# Side-chain swaps in a minibinder against a DeoR family regulator

The binder covers a largely hydrophobic stretch of β-strands, with neighboring loops and helices, on a DeoR family transcriptional regulator from Gammaproteobacteria.

Target sequence: MTRQCIQQVHFSKAFIGIDGWQPETGFTGRDMMRTDVVNAVLEKECEAIVLTDSSKFGAVHSYSIGPVERFNRVITDSKIRASDLMYLEHSKLTVHVVDI

Starting 90-residue minibinder: MSKKARLLLRAYIALALALDGIDVEEARKKAEEYVKALENGEKEEEKEEILKGGVIFQVGNDPIELVGVKDPEKLFEIMDEFIKENILNR

This is the structural model for those sequences.
């Protein structure tokens, strides 16, 4: 009943994990049930924050989460490829890259 | 609550507070207080106040599942370095 629980909870920020991202496919998930939870969270009026390690950039998985425009911020580490970072920096996302 | 889960929940709360503009050292202190209150079974009113701040959305029984990070220690590294960048290296 996870989707129904999300609809009953009030929150201002959501930290959202992803399994993959490419410019052409957007963010993607590996697990149908977890991806459905993410989509339910994105239907709420909240600040959507991707929080992930950089190994996810360049991967593609089966379940669509959506384009960068569904999110407000991304936080990832400095091992992100320059081409991926450039794409994200030219989008409307606020990008936080942290040294690790 | 496991030691790893406690540390990750604390990091999430601190990060969310810092993104709201709270000083990062204060955010770390508040996060520690919240986690201790949860572990001690403190009043539900205090829990509701923290959750109304929108810091953590819980999915199932473990709030870190929503983020999808499979290595909690990697998530710690990202969060800790973000906190350092926003205090010490502005």
């Amino acid at each position: 009943m996870t989707r129904q629980c999300i609809q009953q909870v009030h929150f201002s920020k959501a930290f959202i994990g992803i399994d993959g991202w490419q410019p052409e496919t957007g963010f993607t998930g590996r697990d149908m049930m977890r991806t459905d939870v993410v989509n339910a969270v994105l239907e709420k009026e909240c600040e959507a924050i991707v929080l992930t390690d950089s190994s996810k950039f360049g991967a593609v998985h089966s379940y669509s989460i959506g384009p960068v425009e569904r999110f407000n911020r991304v936080i990832t580490d400095s091992k992100i490829r320059a081409s991926d970072l450039m794409y994200l920096e030219h989008s409307k996302l606020t990008v936080h890259v942290v040294d690790i | 609550m496991s030691k790893k889960a406690r540390l990750l929940l604390r990091a999430y709360i601190a990060l969310a507070l810092a993104l709201d503009g709270i000083d990062v050292e204060e955010a770390r202190k508040k996060a520690e207080e919240y986690v201790k209150a949860l572990e001690n079974g403190e009043k539900e009113e205090e829990k509701e106040e923290i959750l109304k701040g929108g810091v953590i959305f819980q999915v199932g029984n473990d709030p870190i599942e929503l983020v999808g990070v499979k290595d909690p220690e990697k998530l710690f590294e990202i969060m800790d370095e973000f906190i350092k960048e926003n205090i010490l290296n502005r």

Every structure and outcome here is computed, and none has been checked by experiment. Swaps are always in the binder, and each variant is compared with the baseline, the best design up to that point.

1. Problem: Binder Val59 rests on target Val37, and loop residue Lys70 pairs with target Asp19 near the like-charged Arg30. What does V59H/K70G do? Solution: Predicted affinity holds about level, so the baseline stays. His59 has no stable partner and Gly70 only grazes target Lys56. Relief from repulsion may offset the lost contacts.

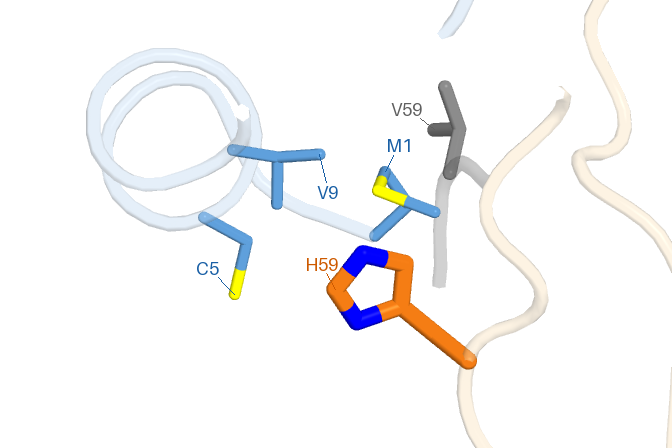
V59H near target Met1, Cys5 and Val9, with the old side chain overlaid in gray, the new in orange and the target in blue. Here and below, any dashes link polar atoms that lie close in one sampled model; some don't hold up in repeat predictions, and the text doesn't count them.

2. Problem: Leu19, in binder helix 1, lies against target Lys13, Phe15 and Arg73. How does L19F fare? Solution: Predicted affinity decreases. The binder cannot be placed reliably, perhaps because the ring is too bulky for this site.

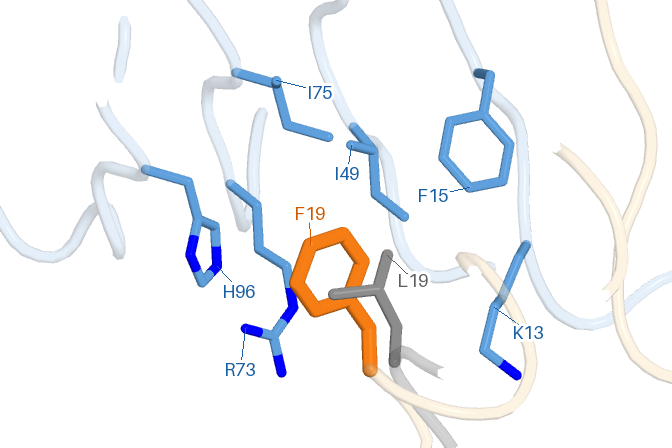
L19F among target Lys13, Phe15 and Arg73.

3. Problem: Glu65, in binder strand 2, brushes target Arg34, while Glu81 in helix 3 touches target Val98 and Ile100. What follows from E65I/E81K? Solution: Predicted affinity increases greatly, and this variant becomes the baseline. The pose shifts: Ile65 nestles against target Phe11, Ala14 and Val41 and forms backbone hydrogen bonds with target Lys13 and Phe15, while binder Pro63 pairs with the backbone of target Ser12. Lys81 keeps target Val98 and hydrogen-bonds to the backbone of Asp99. Strand pairing around a buried hydrophobic side chain probably helps, though neither swap is tested alone.

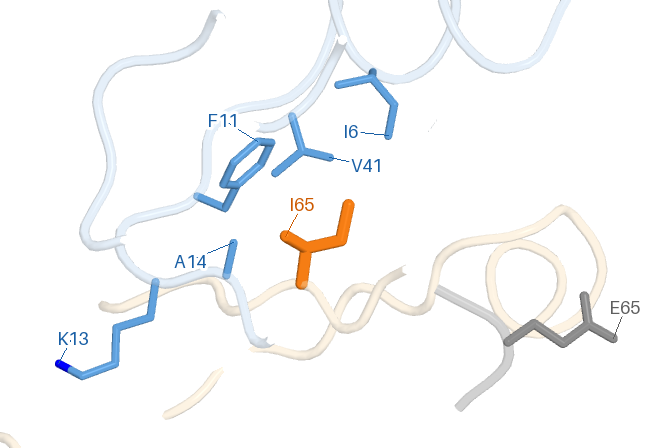
E65I with target Phe11, Ala14 and Val41, the old binder overlaid on the new pose.

4. Problem: Asp20, in binder helix 1, forms a salt bridge with target Lys13 near the acidic Glu47. What happens with D20Y? Solution: Predicted affinity decreases sharply. Tyr20 finds no lasting contact, suggesting that the charge pair outweighs any nearby repulsion.

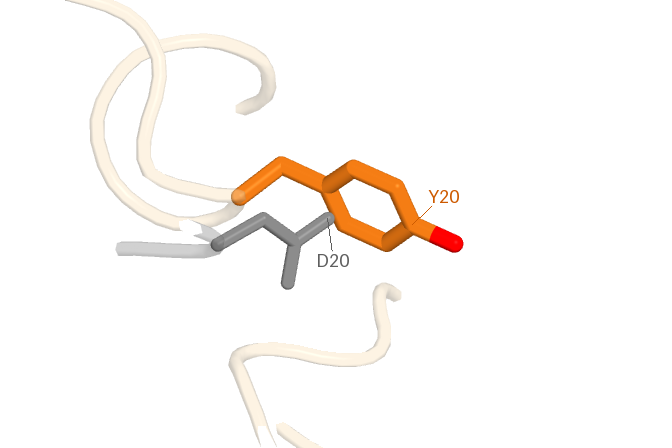
D20Y, with no target residue close enough to draw.

5. Problem: Binder Leu19 now touches target Phe15 and Arg73, and binder Lys81 engages target Val98 and Asp99. What does L19F/K81E bring? Solution: There is a large decrease in predicted affinity, and no dependable pose emerges. L19F was already unfavorable alone, so the share due to K81E is unclear.

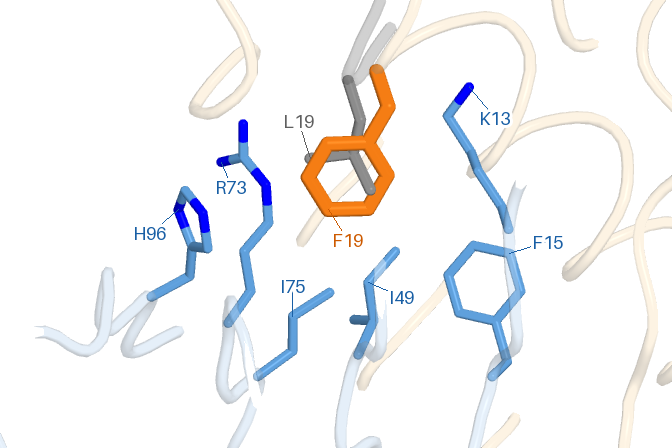
L19F beside target Phe15, Arg73 and Ile75.

6. Problem: Binder Asp20 pairs with target Lys13, whereas loop residue Leu88 has no regular partner. How does D20Q/L88H compare? Solution: Predicted affinity decreases steeply. Gln20 only skims target Lys13, and His88 stays unengaged. As with tyrosine, losing the negative charge is the likely cause, although His88 may contribute.

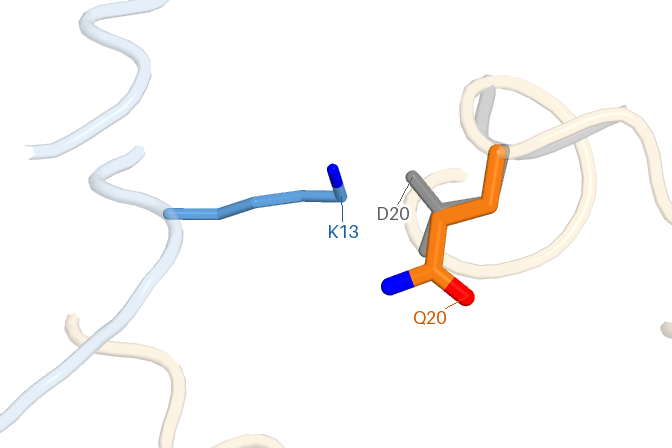
D20Q beside target Lys13.

7. Problem: Leu66, in binder strand 2, leans on target Phe15. What is the effect of L66F? Solution: The swap decreases predicted affinity. Phe66 meets the same target residue, so the contacts offer no clear explanation; a flat ring may fit less well than an aliphatic chain.

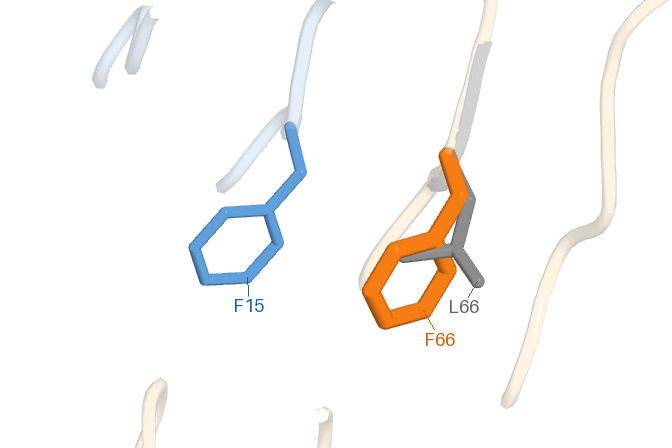
L66F beside target Phe15.

8. Problem: Binder Ile65 sits among target Phe11, Ala14 and Val41, and Lys74 in helix 3 forms a salt bridge with target Asp53. What comes of I65V/K74L? Solution: Predicted affinity decreases greatly. Val65 retains the backbone bonds but reaches only Phe11 of those three, and Leu74 touches target Asp53 without a charge to pair. Either loss could be responsible.

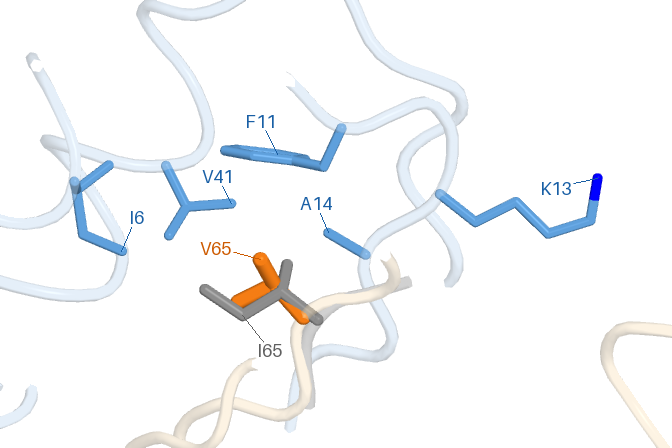
I65V among target Phe11, Ala14 and Val41.

9. Problem: Leu15, in binder helix 1, contacts target Phe15 and Ile75. How does L15W turn out? Solution: A large decrease in predicted affinity follows. The pose becomes uncertain, plausibly because the indole cannot fit between the helix and the target's strands.

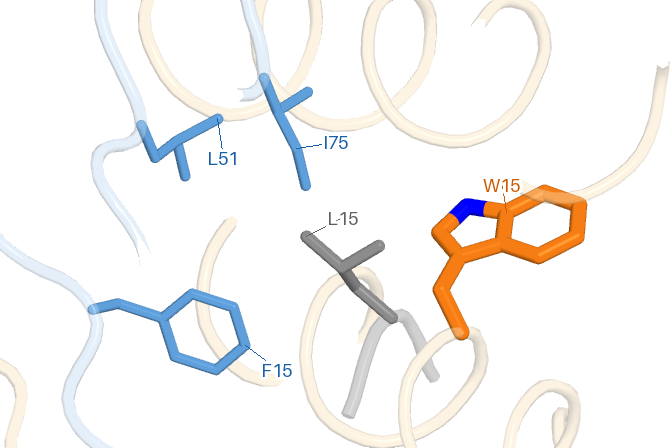
L15W laid onto the earlier pose, with target Phe15, Leu51 and Ile75.

10. Problem: Ile78, in binder helix 3, lies against target Asp53, Asp77 and Val98, while binder Leu88 has no consistent contact. What does I78D/L88M do? Solution: Predicted affinity decreases sharply, with no reliable placement of the binder. A carboxylate beside two target aspartates would probably be repelled, though that swap is not isolated.

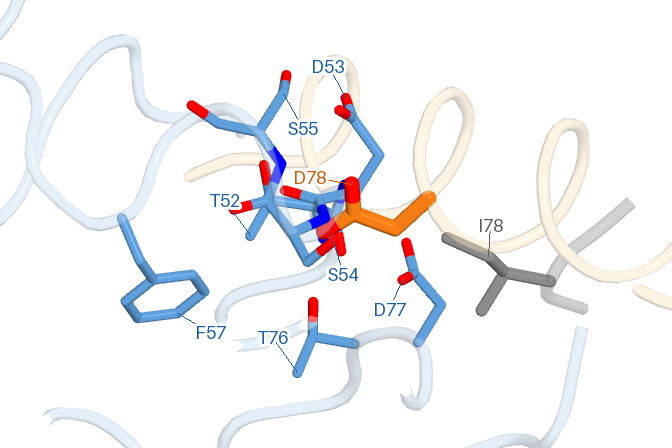
I78D laid onto the earlier pose, near target Asp53, Thr76 and Asp77.

11. Problem: Val67, in binder strand 2, touches target Ile16, Val37, Val38 and Val41, and binder Ile78 meets target Asp53, Asp77 and Val98. What about V67I/I78L? Solution: This pair greatly decreases predicted affinity. Ile67 keeps its partners and its backbone bonds to target Phe15 and Gly17, while Leu78 trades target Asp53 for Leu51, Ile75 and Thr76. Both remain hydrophobic, so shape probably matters at one or both sites.

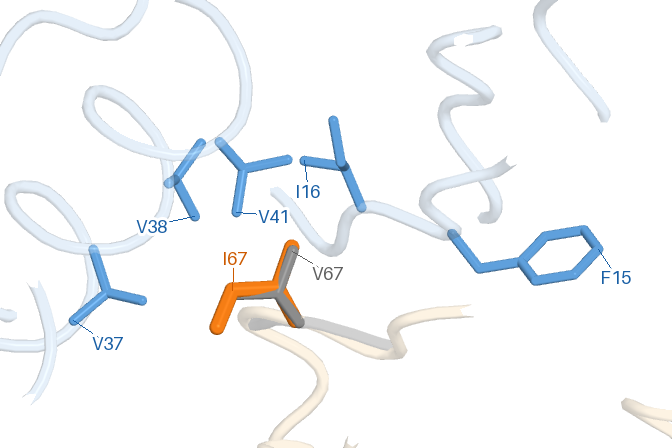
V67I among target Ile16, Val37, Val38 and Val41.

12. Problem: Gly53, in a binder loop, grazes target Val37, and Met79 in helix 3 rests on target Leu51. Where does G53S/M79I lead? Solution: Predicted affinity decreases. Ser53 hydrogen-bonds to the backbone of target Met1, and Ile79 still reaches target Leu51, so the contacts do not account for the decline.

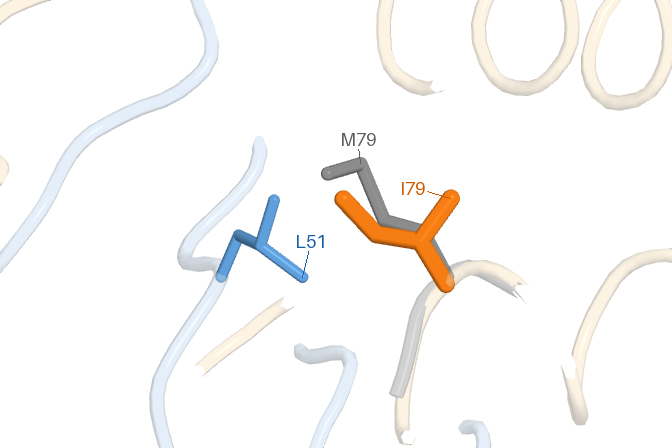
M79I beside target Leu51.

13. Problem: With binder Met79 still on target Leu51, what does M79E change? Solution: Predicted affinity decreases steeply. No trustworthy pose is found, consistent with the cost of burying a charge against leucine.

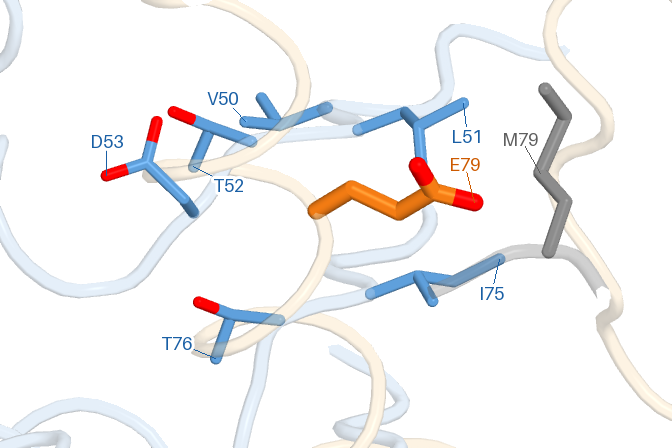
M79E laid onto the earlier pose, near target Leu51, Thr52 and Ile75.

14. Problem: Binder Asp20 pairs with target Lys13, and binder Lys81 touches target Val98 and bonds to the Asp99 backbone. How does D20E/K81E perform? Solution: The result is a large decrease in predicted affinity. Glu20 preserves the salt bridge. Glu81 touches target Val98 and Ile100 but loses the hydrogen bond, which binder Glu85 picks up. Extra length at binder position 20 or negative charge near target Asp99 could be the cause.

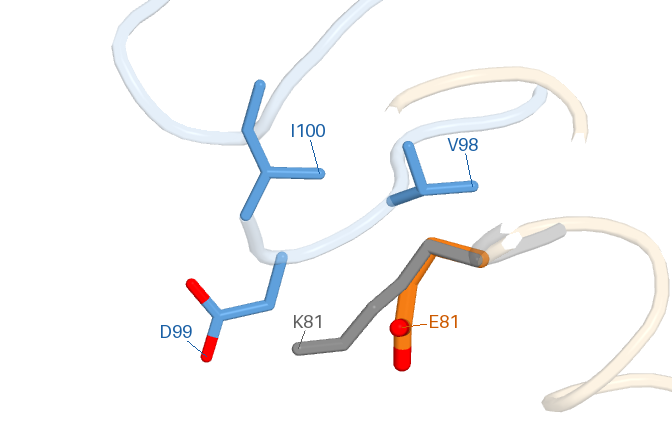
K81E beside target Val98, Asp99 and Ile100.

15. Problem: Binder Leu66 contacts target Phe15. What happens with L66I? Solution: Predicted affinity increases, and the swap joins the baseline. Ile66 keeps that contact, the backbone of binder Gly68 gains a hydrogen bond to target Arg34, and binder Lys81 reaches target Ile100. β-branched residues favor strands, so isoleucine may steady the pairing.

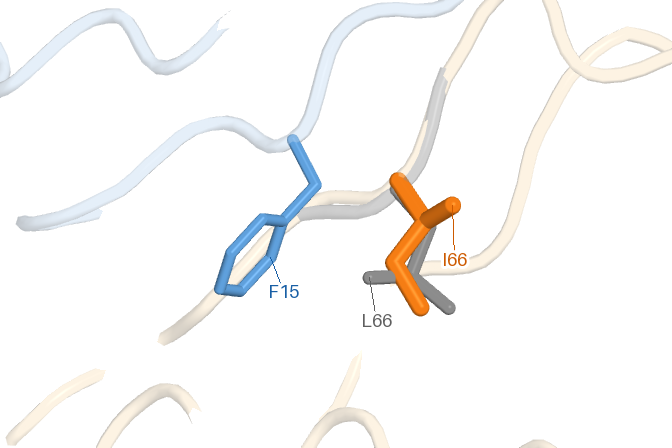
L66I beside target Phe15.

16. Problem: Tyr12, in binder helix 1, covers target Phe15 and Leu51. What does removing its hydroxyl with Y12F do? Solution: It decreases predicted affinity. Phe12 keeps both partners, although binder Lys81 slips off target Ile100. The hydroxyl's role is not evident from the contacts.

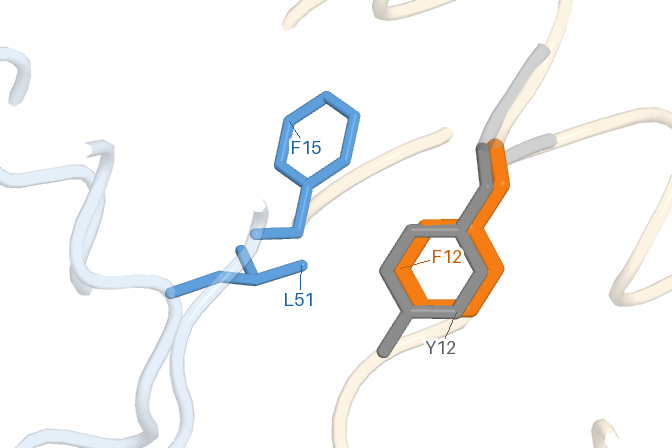
Y12F with target Phe15 and Leu51.

17. Problem: Binder Ile66 rests against target Phe15. How does I66Y fare? Solution: Predicted affinity decreases greatly. Tyr66 still touches that residue, as phenylalanine did, which suggests that this strand position prefers a compact aliphatic shape to a ring.

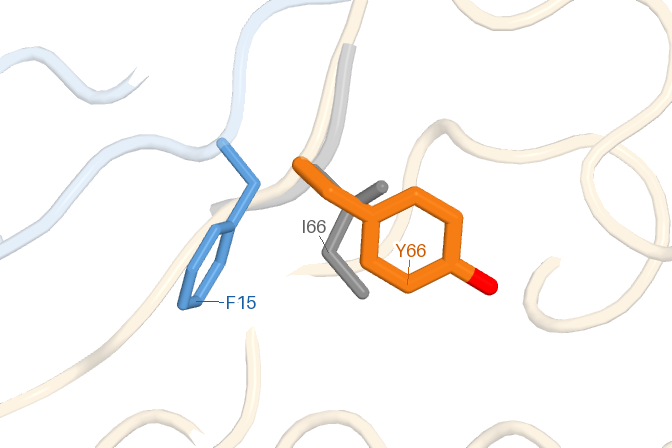
I66Y beside target Phe15.

18. Problem: Pro63, in binder strand 2, lies on target His10 and Phe11 and hydrogen-bonds through its backbone to target Ser12. What follows from P63K? Solution: An increase in predicted affinity makes this the new baseline. Lys63 keeps those contacts, and binder Asp62 gains a salt bridge with target Lys13, while binder Gly68 loses its bond to target Arg34. Replacing proline may let the strand adopt a more regular shape.

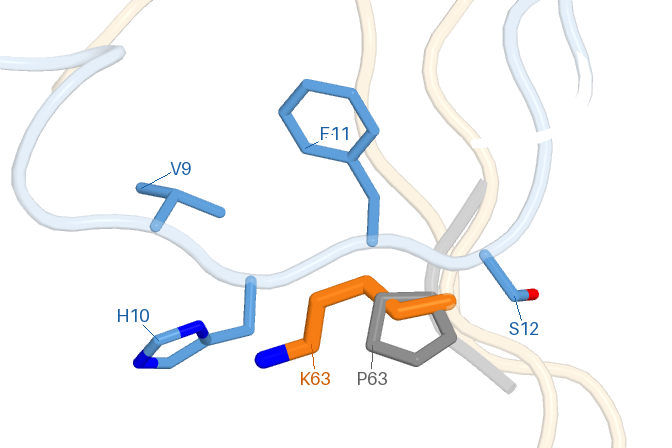
P63K with target Val9, His10, Phe11 and Ser12.

19. Problem: Ile50, in a binder loop, makes no persistent target contact. What is the effect of I50E? Solution: Predicted affinity is essentially unchanged, and the swap is not kept. Glu50 also has no partner. Binder Asp62 loses its polar bonds to target Ser12 and Lys13, hinting that they contribute little.

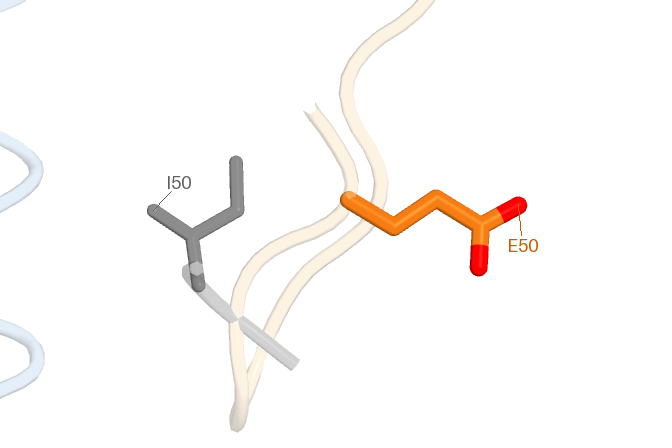
I50E, with no target residue close enough to draw.

The best design carries P63K/E65I/L66I/E81K, with a confidently modelled interface and much higher predicted affinity than the start.

Final sequence: MSKKARLLLRAYIALALALDGIDVEEARKKAEEYVKALENGEKEEEKEEILKGGVIFQVGNDKIIIVGVKDPEKLFEIMDKFIKENILNR

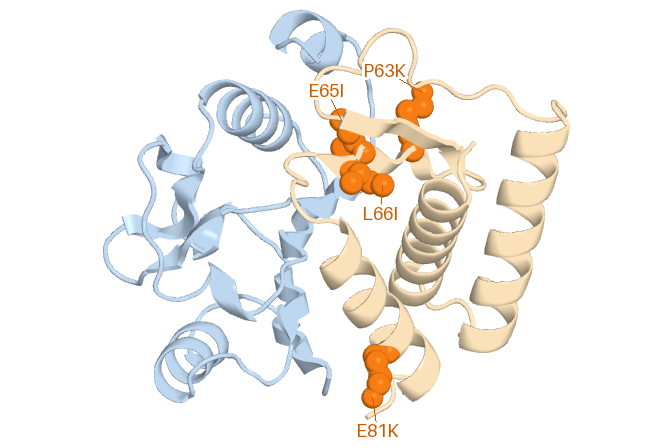
The final complex, with the target in pale blue, the binder in pale orange and the changed side chains as orange spheres.

The predictions favor a binder strand that pairs with the target backbone from Ser12 to Gly17. Along that binder strand, they prefer lysine to proline at 63, and isoleucine to leucine or an aromatic ring at 66. Binder Ile65 and Val67 supply hydrophobic packing around target Val41, though both were changed only alongside other residues.

In binder helix 1, the preferred arrangement is Tyr12, Leu15 and Leu19 around target Phe15, with Asp20 facing target Lys13. Helix 3 does best with hydrophobic Ile78 and Met79, flanked by Lys74 and Lys81 near target Asp53 and Asp99; the evidence for 74, 78 and 81 also comes from paired swaps.

The predictions argue against bulky rings at binder positions 15, 19 and 66, a neutral residue at 20, and acids at 78 or 79. Even conservative swaps can lower predicted affinity while keeping the same partners, so side-chain shape appears to matter along with hydrophobicity and charge.